Nanobody mutations at an interface with Galdieria thioredoxin

Target, thioredoxin from Galdieria: MAITLTTAEDFEKVVLSESLVVVEFFAEWCSPCQKMEKFLEDLMKDSKYTDKKILFYRINVDTLPGIAKMVGIGAIPTFVCYRDNRKLDESVGASKSSLKKMLKKHM

Starting binder, a 121-residue nanobody (VHH): QVQLVESGGGLVQAGDSLRLSCAASGLTSSIDVMGWFRQAPGREREFVASITKSGSIKYGTDSVKGRFAISRDNAKNTMYLQMNSLKPEDTAVYYCAAGVYQNDDVMRTYWGQGTQVTVSS

Folding the sequences together gives this model.
Amino acid sequence: MAITLTTAEDFEKVVLSESLVVVEFFAEWCSPCQKMEKFLEDLMKDSKYTDKKILFYRINVDTLPGIAKMVGIGAIPTFVCYRDNRKLDESVGASKSSLKKMLKKHM
Amino acid sequence: QVQLVESGGGLVQAGDSLRLSCAASGLTSSIDVMGWFRQAPGREREFVASITKSGSIKYGTDSVKGRFAISRDNAKNTMYLQMNSLKPEDTAVYYCAAGVYQNDDVMRTYWGQGTQVTVSS
């Protein structure tokens, strides 16, 4: 399971990583967000991605609205990738192919 | 554009009831899910309840489920939260939220400004 970040401090820490960090912005009442749960679990177990040290996290936009606002999240799910405290890209929507393309591009 | 306006908050005594309303405007007929959230001073915003266009309901905790009832009027694009047996720990700003599916893969979210509910002992 991807780790859900519960504080702004935790978000600020994980995006500093030298590894590629992927953060899903989601909400529990979001049906499209639920479509991606199993897929993310499978990615996190797949050696293609774990061998590249890709780190997966989630932020519930309802519990951390300040972070969601700062990042500019208006549609969910949105996947944002970071490295060394820099936003590299984003994938908006529950698109498995778009997420895979983003990971390929930056990993 | 889309605006959500909460109403019905106020100051009440423990044991009282309140009914919150959330009226949506700037949309026609396709709010797919509406929800209530609350934030007490010094605490994280928490999920209270949601209701889909088809009437499927979720509640955040068992204590809320037994005392609060969410409903919606799709014709008016209005959602309600009936809050019974209020306790001081229910004191919070209550926020209305709406989710609109842009397609099967994307939900856009909209938020109200919040209404204060204060429950005195």

The site on the target took in the Trp29-Cys30-Ser31-Pro32 segment, the loop from Ile73 to Pro77 and the stretch from Val92 to Ala94, with Glu28, Lys35, Asp62, Pro65 and Lys69 nearby. The starting binder met it mainly through CDR3, with further contacts from CDR1 and the framework. Residues are numbered sequentially along each chain, without an antibody numbering scheme.

All structures and outcomes here were computed rather than measured, and real binding may differ. Each candidate was made from the incumbent, the best design up to that point, and compared with it.

Gly35Arg, in the binder's CDR1, was superior to the starting design by the score and became the incumbent. The glycine had made no steady contact, whereas the arginine lay against target Trp29 and formed a salt bridge with target Asp62. Binder Phe37 and Ala97 lost touch with Trp29, but a long side chain in the vacant position apparently more than made up for this.

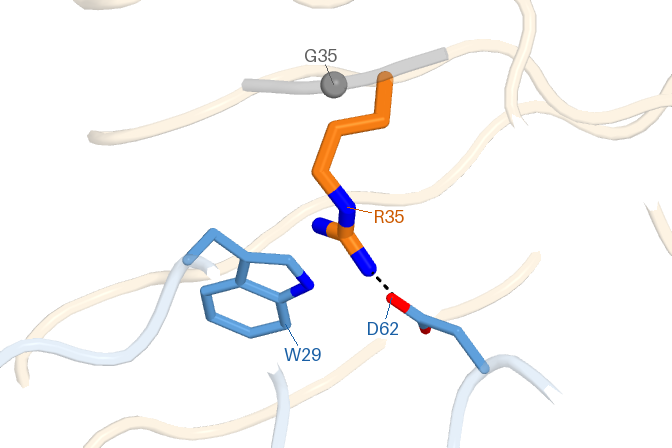
Gly35Arg beside target Trp29 and Asp62, with the old side chain in gray, the new one in orange and target residues in blue. Only one of the repeated predictions is pictured each time, with dashes for its possible hydrogen bonds; the text follows the consensus of the predictions, so the two can differ.

Arg35Glu was level with the incumbent by the score, so the arginine stayed. Glutamate still rested on target Trp29 but put a negative charge near target Asp62, which binder Phe47 now also touched. Since reversing the charge made so little difference, filling the space probably mattered more than the salt bridge.

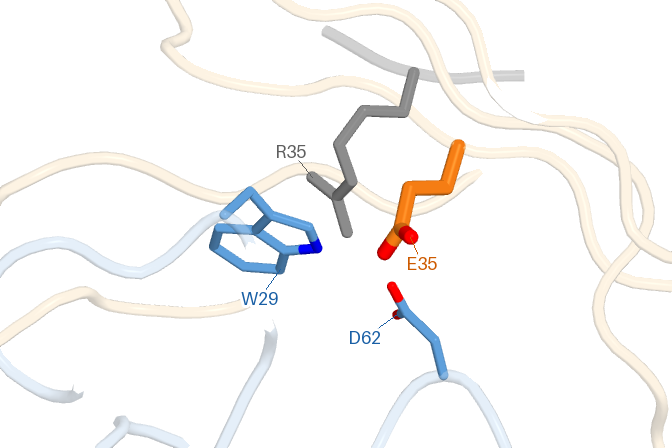
Arg35Glu with target Trp29 and Asp62.

Met107Phe, in CDR3, was inferior by the score. Methionine had fitted against target Trp29, Cys30 and Pro32. The ring kept Trp29 and the backbone hydrogen bond to target Ile76, but traded Cys30 and Pro32 for side-chain contact with Ile76. Binder Phe37 also left target Asp62, and binder Thr109 left Ile76. The rigid ring may have seated less well in these surroundings.

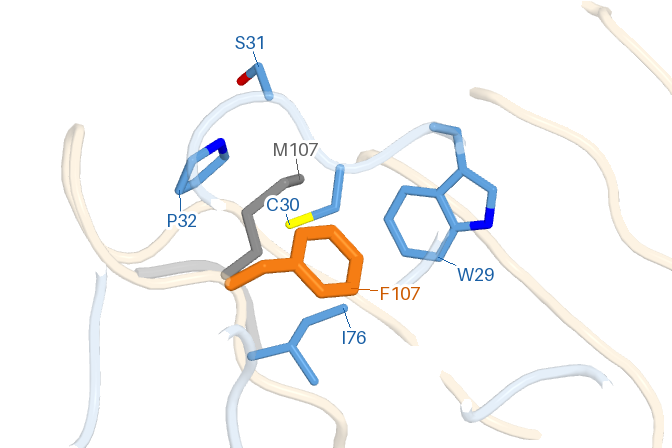
Met107Phe among target Trp29, Cys30, Pro32 and Ile76.

Asp32Tyr/Val106Leu proved superior by the score, and both mutations were carried forward. In CDR3, valine had only grazed target Pro32, Ala75, Ile76 and Gly93, while the longer leucine settled against Ala75 and Val92. Binder position 32, in CDR1, had no steady contact before or after. Elsewhere, binder Phe47 gained target Asp62 and binder Thr109 lost Ile76. Better nonpolar packing is a plausible cause, though the two mutations were not separated.

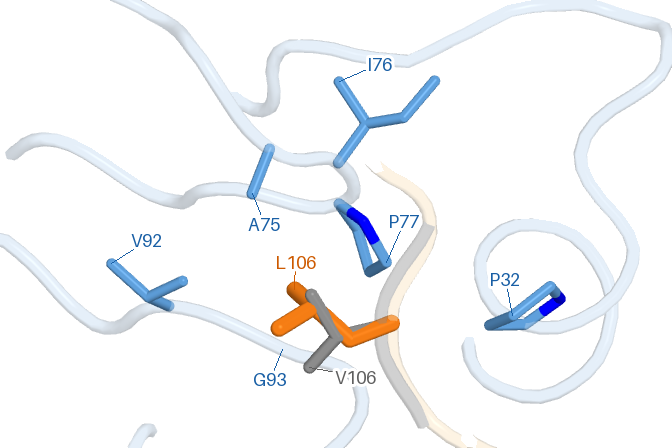
Val106Leu near target Ala75, Ile76, Val92 and Gly93.

Met107Phe/Arg108Lys, both in CDR3, tied with the incumbent by the score and was not kept. This time the phenylalanine preserved the methionine's contacts with target Trp29, Cys30, Pro32 and Ile76. Arginine had leaned on target Ala75, but lysine only brushed it and Gly74. Binder Leu106 moved from target Ala75 and Val92 to Gly93, and binder Arg35 came off Trp29. The effect of a ring at 107 therefore seemed to depend on its neighbors.

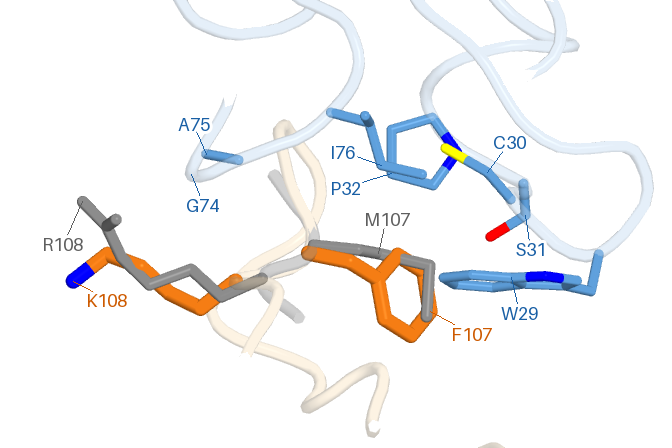
Met107Phe/Arg108Lys with target Trp29, Cys30, Pro32, Gly74 and Ala75.

Tyr101Ile, also in CDR3, was far inferior by the score. The tyrosine had covered target Ser31 and Pro32, and isoleucine found no steady contact. Binder Leu106 again shifted from target Ala75 and Val92 to Gly93. Aromatic rings stack well on proline, and the shorter, branched side chain probably could not replace that surface.

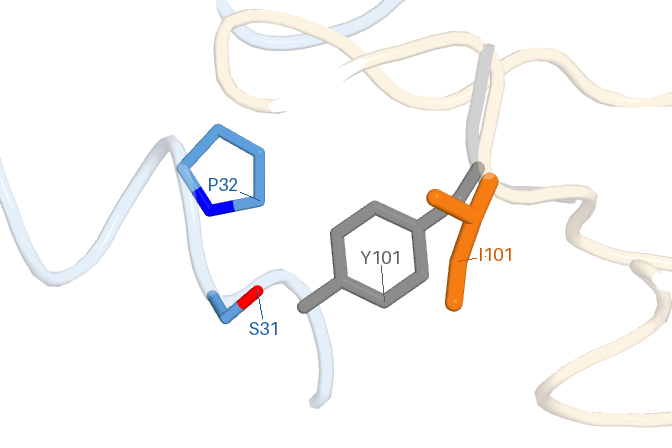
Tyr101Ile next to target Ser31 and Pro32.

Arg108Leu left the design essentially unchanged by the score, and the incumbent stood. Leucine rested on target Ala75 as arginine had, and binder Thr109 gained a hydrogen bond to the backbone of target Gly74. The positive charge at 108 appeared dispensable here.

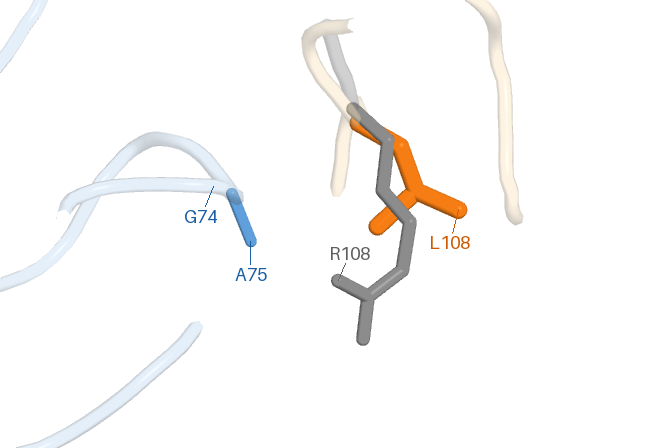
Arg108Leu beside target Gly74 and Ala75.

Arg35Lys/Leu106Val came out inferior by the score. The binder's lysine kept the salt bridge to target Asp62 but lost the packing on Trp29. Valine gave up firm contact with target Ala75 and Val92 for its earlier glancing ones. Either loss could have contributed, and retaining the salt bridge was not enough to hold the result.

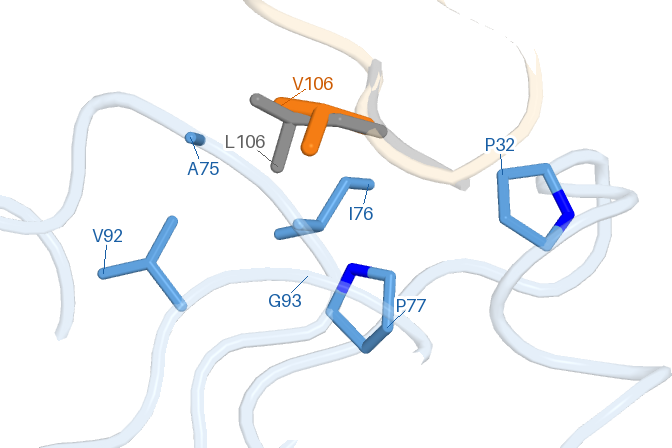
Leu106Val near target Ala75, Ile76, Val92 and Gly93.

Asp105Ser/Met107Tyr, both in CDR3, was superior by the score and became the new incumbent. Serine kept the backbone hydrogen bond to target Ala94, but lost the aspartate's packing there and its salt bridge to target Lys35. Tyrosine held target Trp29, Pro32 and the backbone bond to Ile76, while releasing Cys30. Binder Trp111 gained target Pro65, Leu106 exchanged Ala75 and Val92 for Gly93, and Arg35 left Trp29. These contacts do not readily explain the gain, and neither mutation can be credited alone.

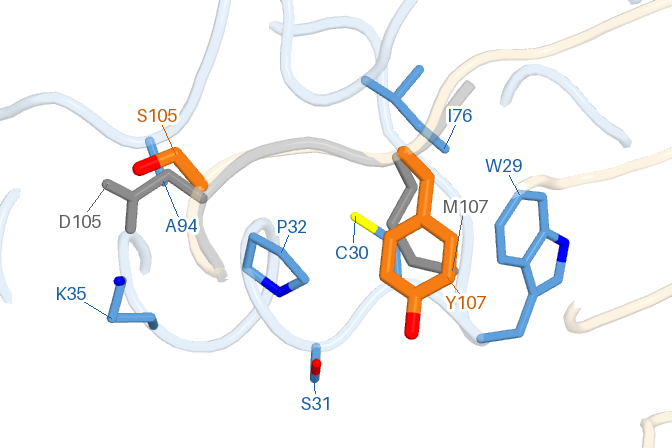
Asp105Ser/Met107Tyr with target Trp29, Pro32, Lys35, Ile76 and Ala94.

Asp104Leu/Tyr107Glu was far inferior by the score, and the binder could no longer be placed with confidence. Asp104, in CDR3, had made a backbone hydrogen bond with target Lys35, and Tyr107 had rested on target Trp29 and Pro32. Burying a carboxylate against those nonpolar rings would be expected to be costly, although the leucine may have contributed too.

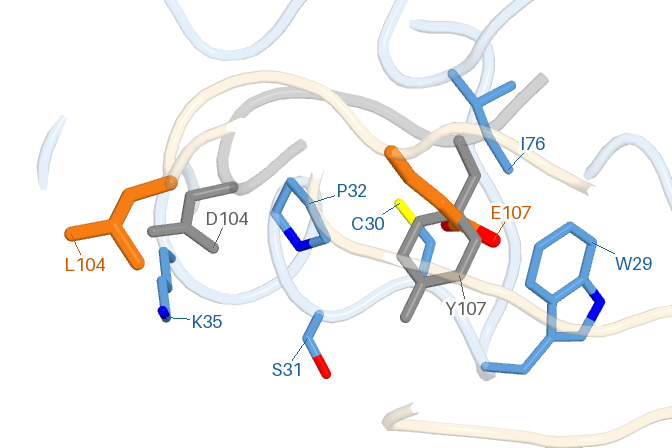
Asp104Leu/Tyr107Glu with target Trp29, Pro32, Lys35 and Ile76.

Gly99Val, in CDR3, was inferior by the score, and by a wide margin. Valine pressed on target Trp29, which glycine had hardly reached, and binder Leu106 regained Ala75. However, binder Phe37 lost target Asp62, Arg45 moved from target Pro65 to Lys69, and Lys58 lost a salt bridge with target Glu28. The added bulk may have nudged the binder out of place or strained a loop that needed glycine.

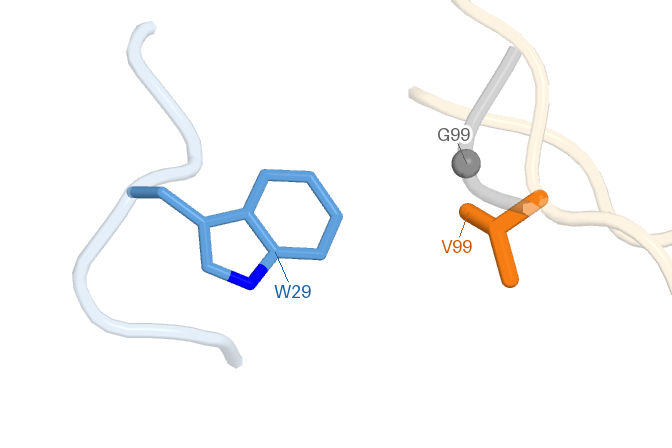
Gly99Val next to target Trp29.

Arg35Gly/Ile57Thr was much inferior by the score. The salt bridge to target Asp62 disappeared, glycine scarcely touched Trp29, and the pose shifted. Binder Phe37, Ser50 and Ala97 moved onto Trp29, while Tyr32, which by then lay against it, came away. Contacts with target Pro65 and Glu28 were also lost. Position 57, in CDR2, made no steady contact in either form, so emptying position 35 is the likelier, though unisolated, cause.

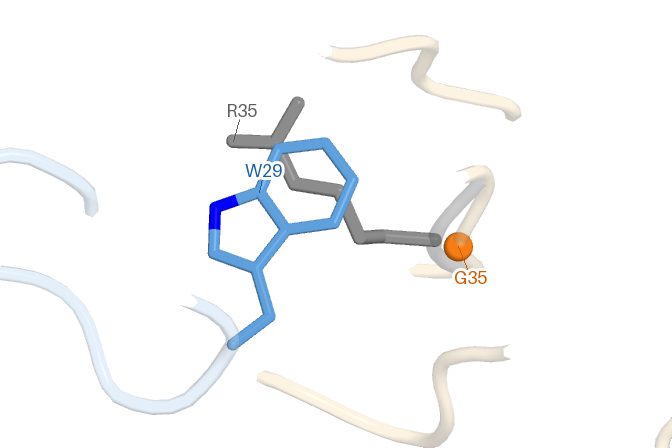
Arg35Gly near target Trp29, with the old binder laid onto the new pose.

Ser105Gly was far inferior by the score, leaving the pose uncertain. Serine's link to target Ala94 had been between backbones, which glycine could in principle also supply. Because both aspartate and serine had supported that bond, glycine's extra flexibility may have loosened this part of CDR3.

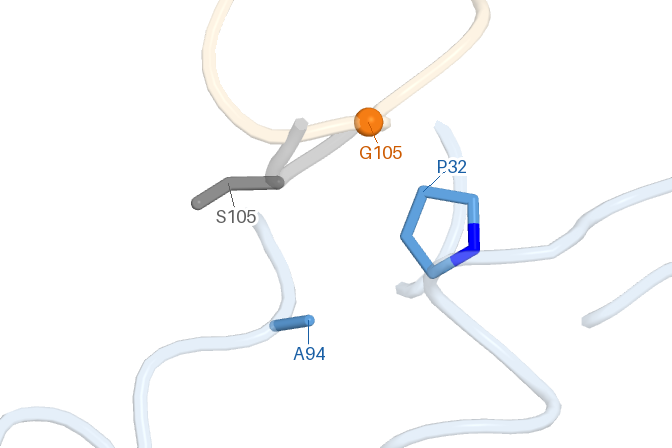
Ser105Gly near target Pro32 and Ala94, with the variant laid onto the earlier design's pose.

Leu106Asp/Arg108Gln was also heavily inferior by the score and gave no dependable placement. Leucine had lain on target Gly93, while arginine had only skimmed Gly74 and Ala75. Position 108 had tolerated substitution earlier, so suspicion falls mainly on the aspartate, a charge facing a largely nonpolar patch.

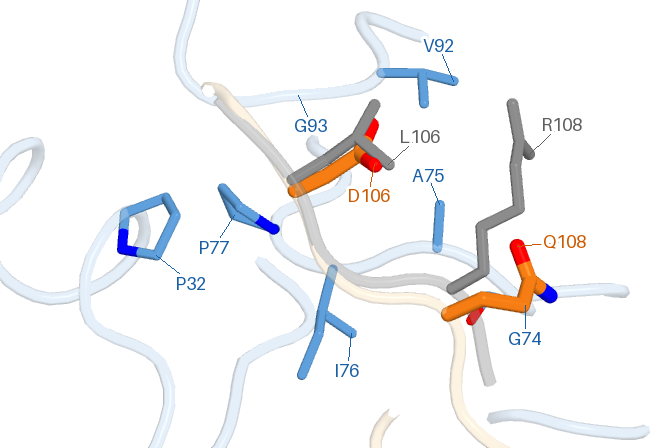
Leu106Asp/Arg108Gln with target Gly74, Ala75, Val92 and Gly93.

Tyr107His/Thr109Pro was far inferior by the score, with no reliable pose. Thr109, in CDR3, had hydrogen-bonded to the backbones of target Ile73 and Gly74 and packed against Ile76. Proline has neither a hydroxyl nor a backbone NH, so it probably disrupted this pairing. Histidine also offered target Trp29 and Pro32 a smaller, more polar ring than tyrosine.

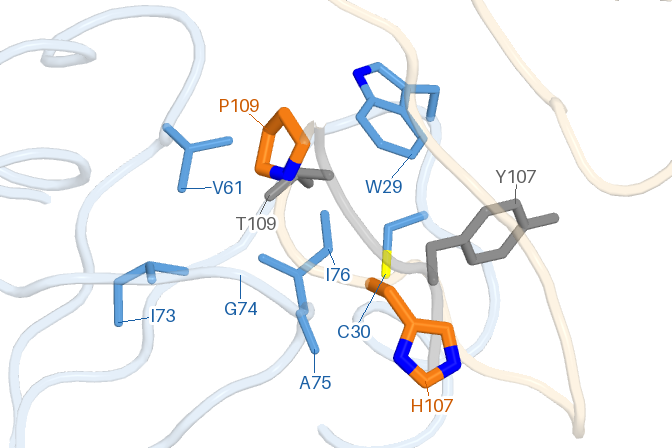
Tyr107His/Thr109Pro with target Trp29, Ile73, Gly74 and Ile76, the variant laid onto the earlier design's pose.

Leu106Pro/Tyr107Met was markedly inferior by the score, and its position on the target was unresolved. Methionine had served at 107 in earlier incumbents, which points toward the proline. Replacing the leucine on target Gly93, it may have distorted the chain between the backbone bonds to target Ala94 and Ile76.

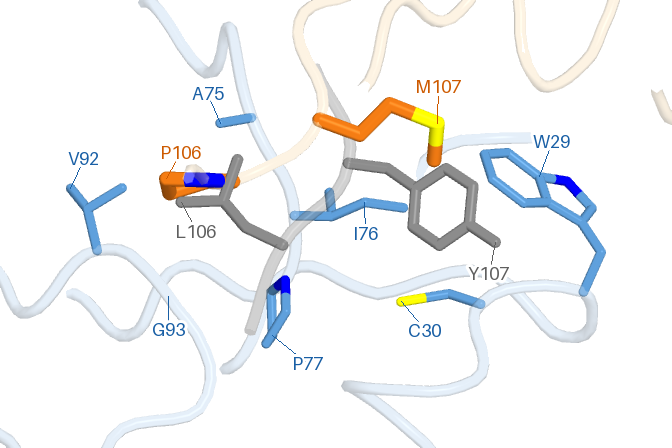
Leu106Pro/Tyr107Met with target Trp29, Ile76, Val92 and Gly93.

Asp104Phe was inferior by the score. The backbone hydrogen bond with target Lys35 was lost, and the ring made only faint contact with that lysine and Pro32. Binder Trp111 also lost target Pro65. A small acidic residue probably suited this spot beside a positive charge better than a bulky nonpolar one.

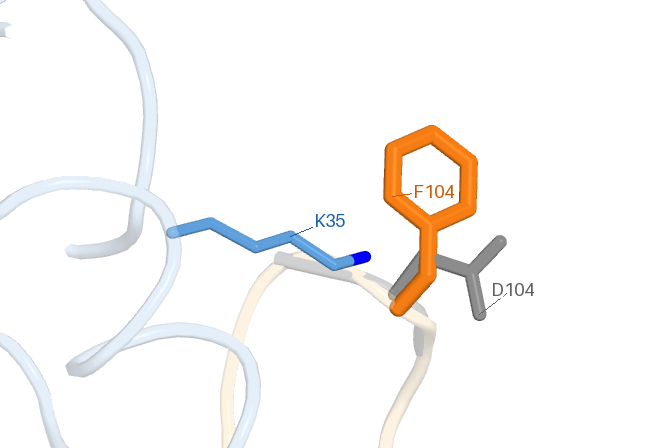
Asp104Phe beside target Lys35.

Tyr107Trp/Arg108Ile was far inferior by the score. Tryptophan retained the contacts with target Trp29 and Pro32 and the backbone bond to Ile76, and isoleucine sat more firmly on Ala75 than arginine had. Binder Leu106 lost target Gly93, and Trp111 lost Pro65. These modest changes hardly explain so large a drop, though the larger ring or the branched isoleucine may have fitted awkwardly.

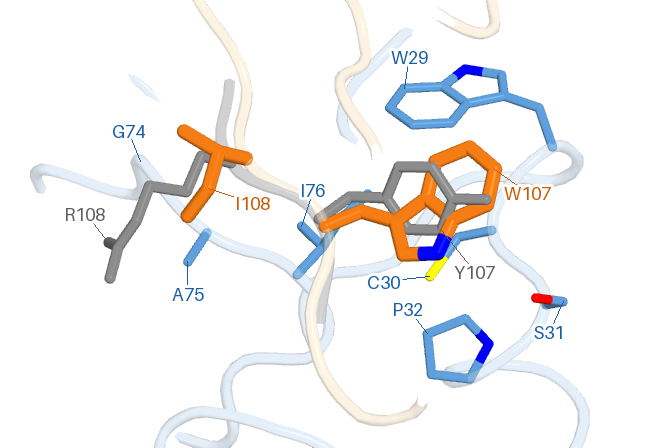
Tyr107Trp/Arg108Ile with target Trp29, Pro32, Ala75 and Ile76.

The best design overall carried Asp32Tyr/Gly35Arg/Asp105Ser/Val106Leu/Met107Tyr. It was far superior to the start by the score, and its interface was predicted with confidence.

Final binder: QVQLVESGGGLVQAGDSLRLSCAASGLTSSIYVMRWFRQAPGREREFVASITKSGSIKYGTDSVKGRFAISRDNAKNTMYLQMNSLKPEDTAVYYCAAGVYQNDSLYRTYWGQGTQVTVSS

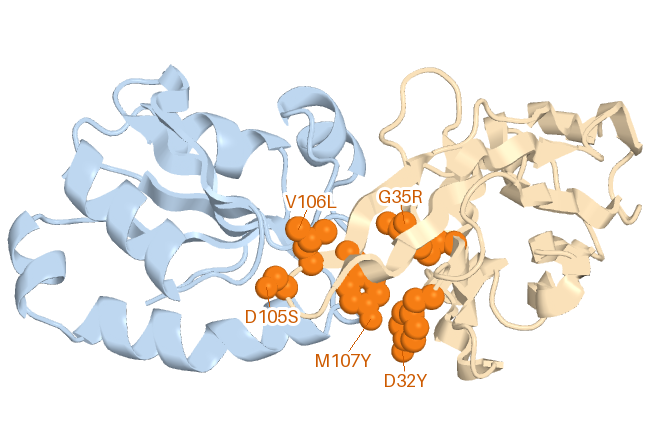
The whole final complex, with the target in pale blue, the binder in pale orange and side chains that differ from the start as orange spheres.

For this target, the predictions favored a CDR3 held by backbone hydrogen bonds, from binder positions 105, 107 and 109 to target Ala94, Ile76 and Gly74, respectively. The preferred side chains were serine at 105, a nonpolar leucine at 106, and threonine at 109 for its polar link to the target loop. At 107, tyrosine, or methionine in earlier designs, covered target Trp29 and Pro32. Tyrosine at 101 and aspartate at 104 were worth keeping, while 108 accepted leucine as readily as arginine.

Outside CDR3, the predictions favored a long side chain at binder position 35, near target Trp29 and Asp62, with its charge apparently secondary. Binder Tyr32 and Val33 added cover on Trp29, Lys58 paired with target Glu28, and framework residues Phe37, Arg45, Phe47 and Trp111 lined target Asp62 and Pro65.

The single mutations argued against glycine at binder position 105, added bulk at 99, isoleucine at 101 and a large nonpolar ring at 104. With less certainty, because they came in pairs, the predictions also disfavored glycine at 35, acidic residues at 106 or 107, histidine or tryptophan at 107, and proline at 106 or 109.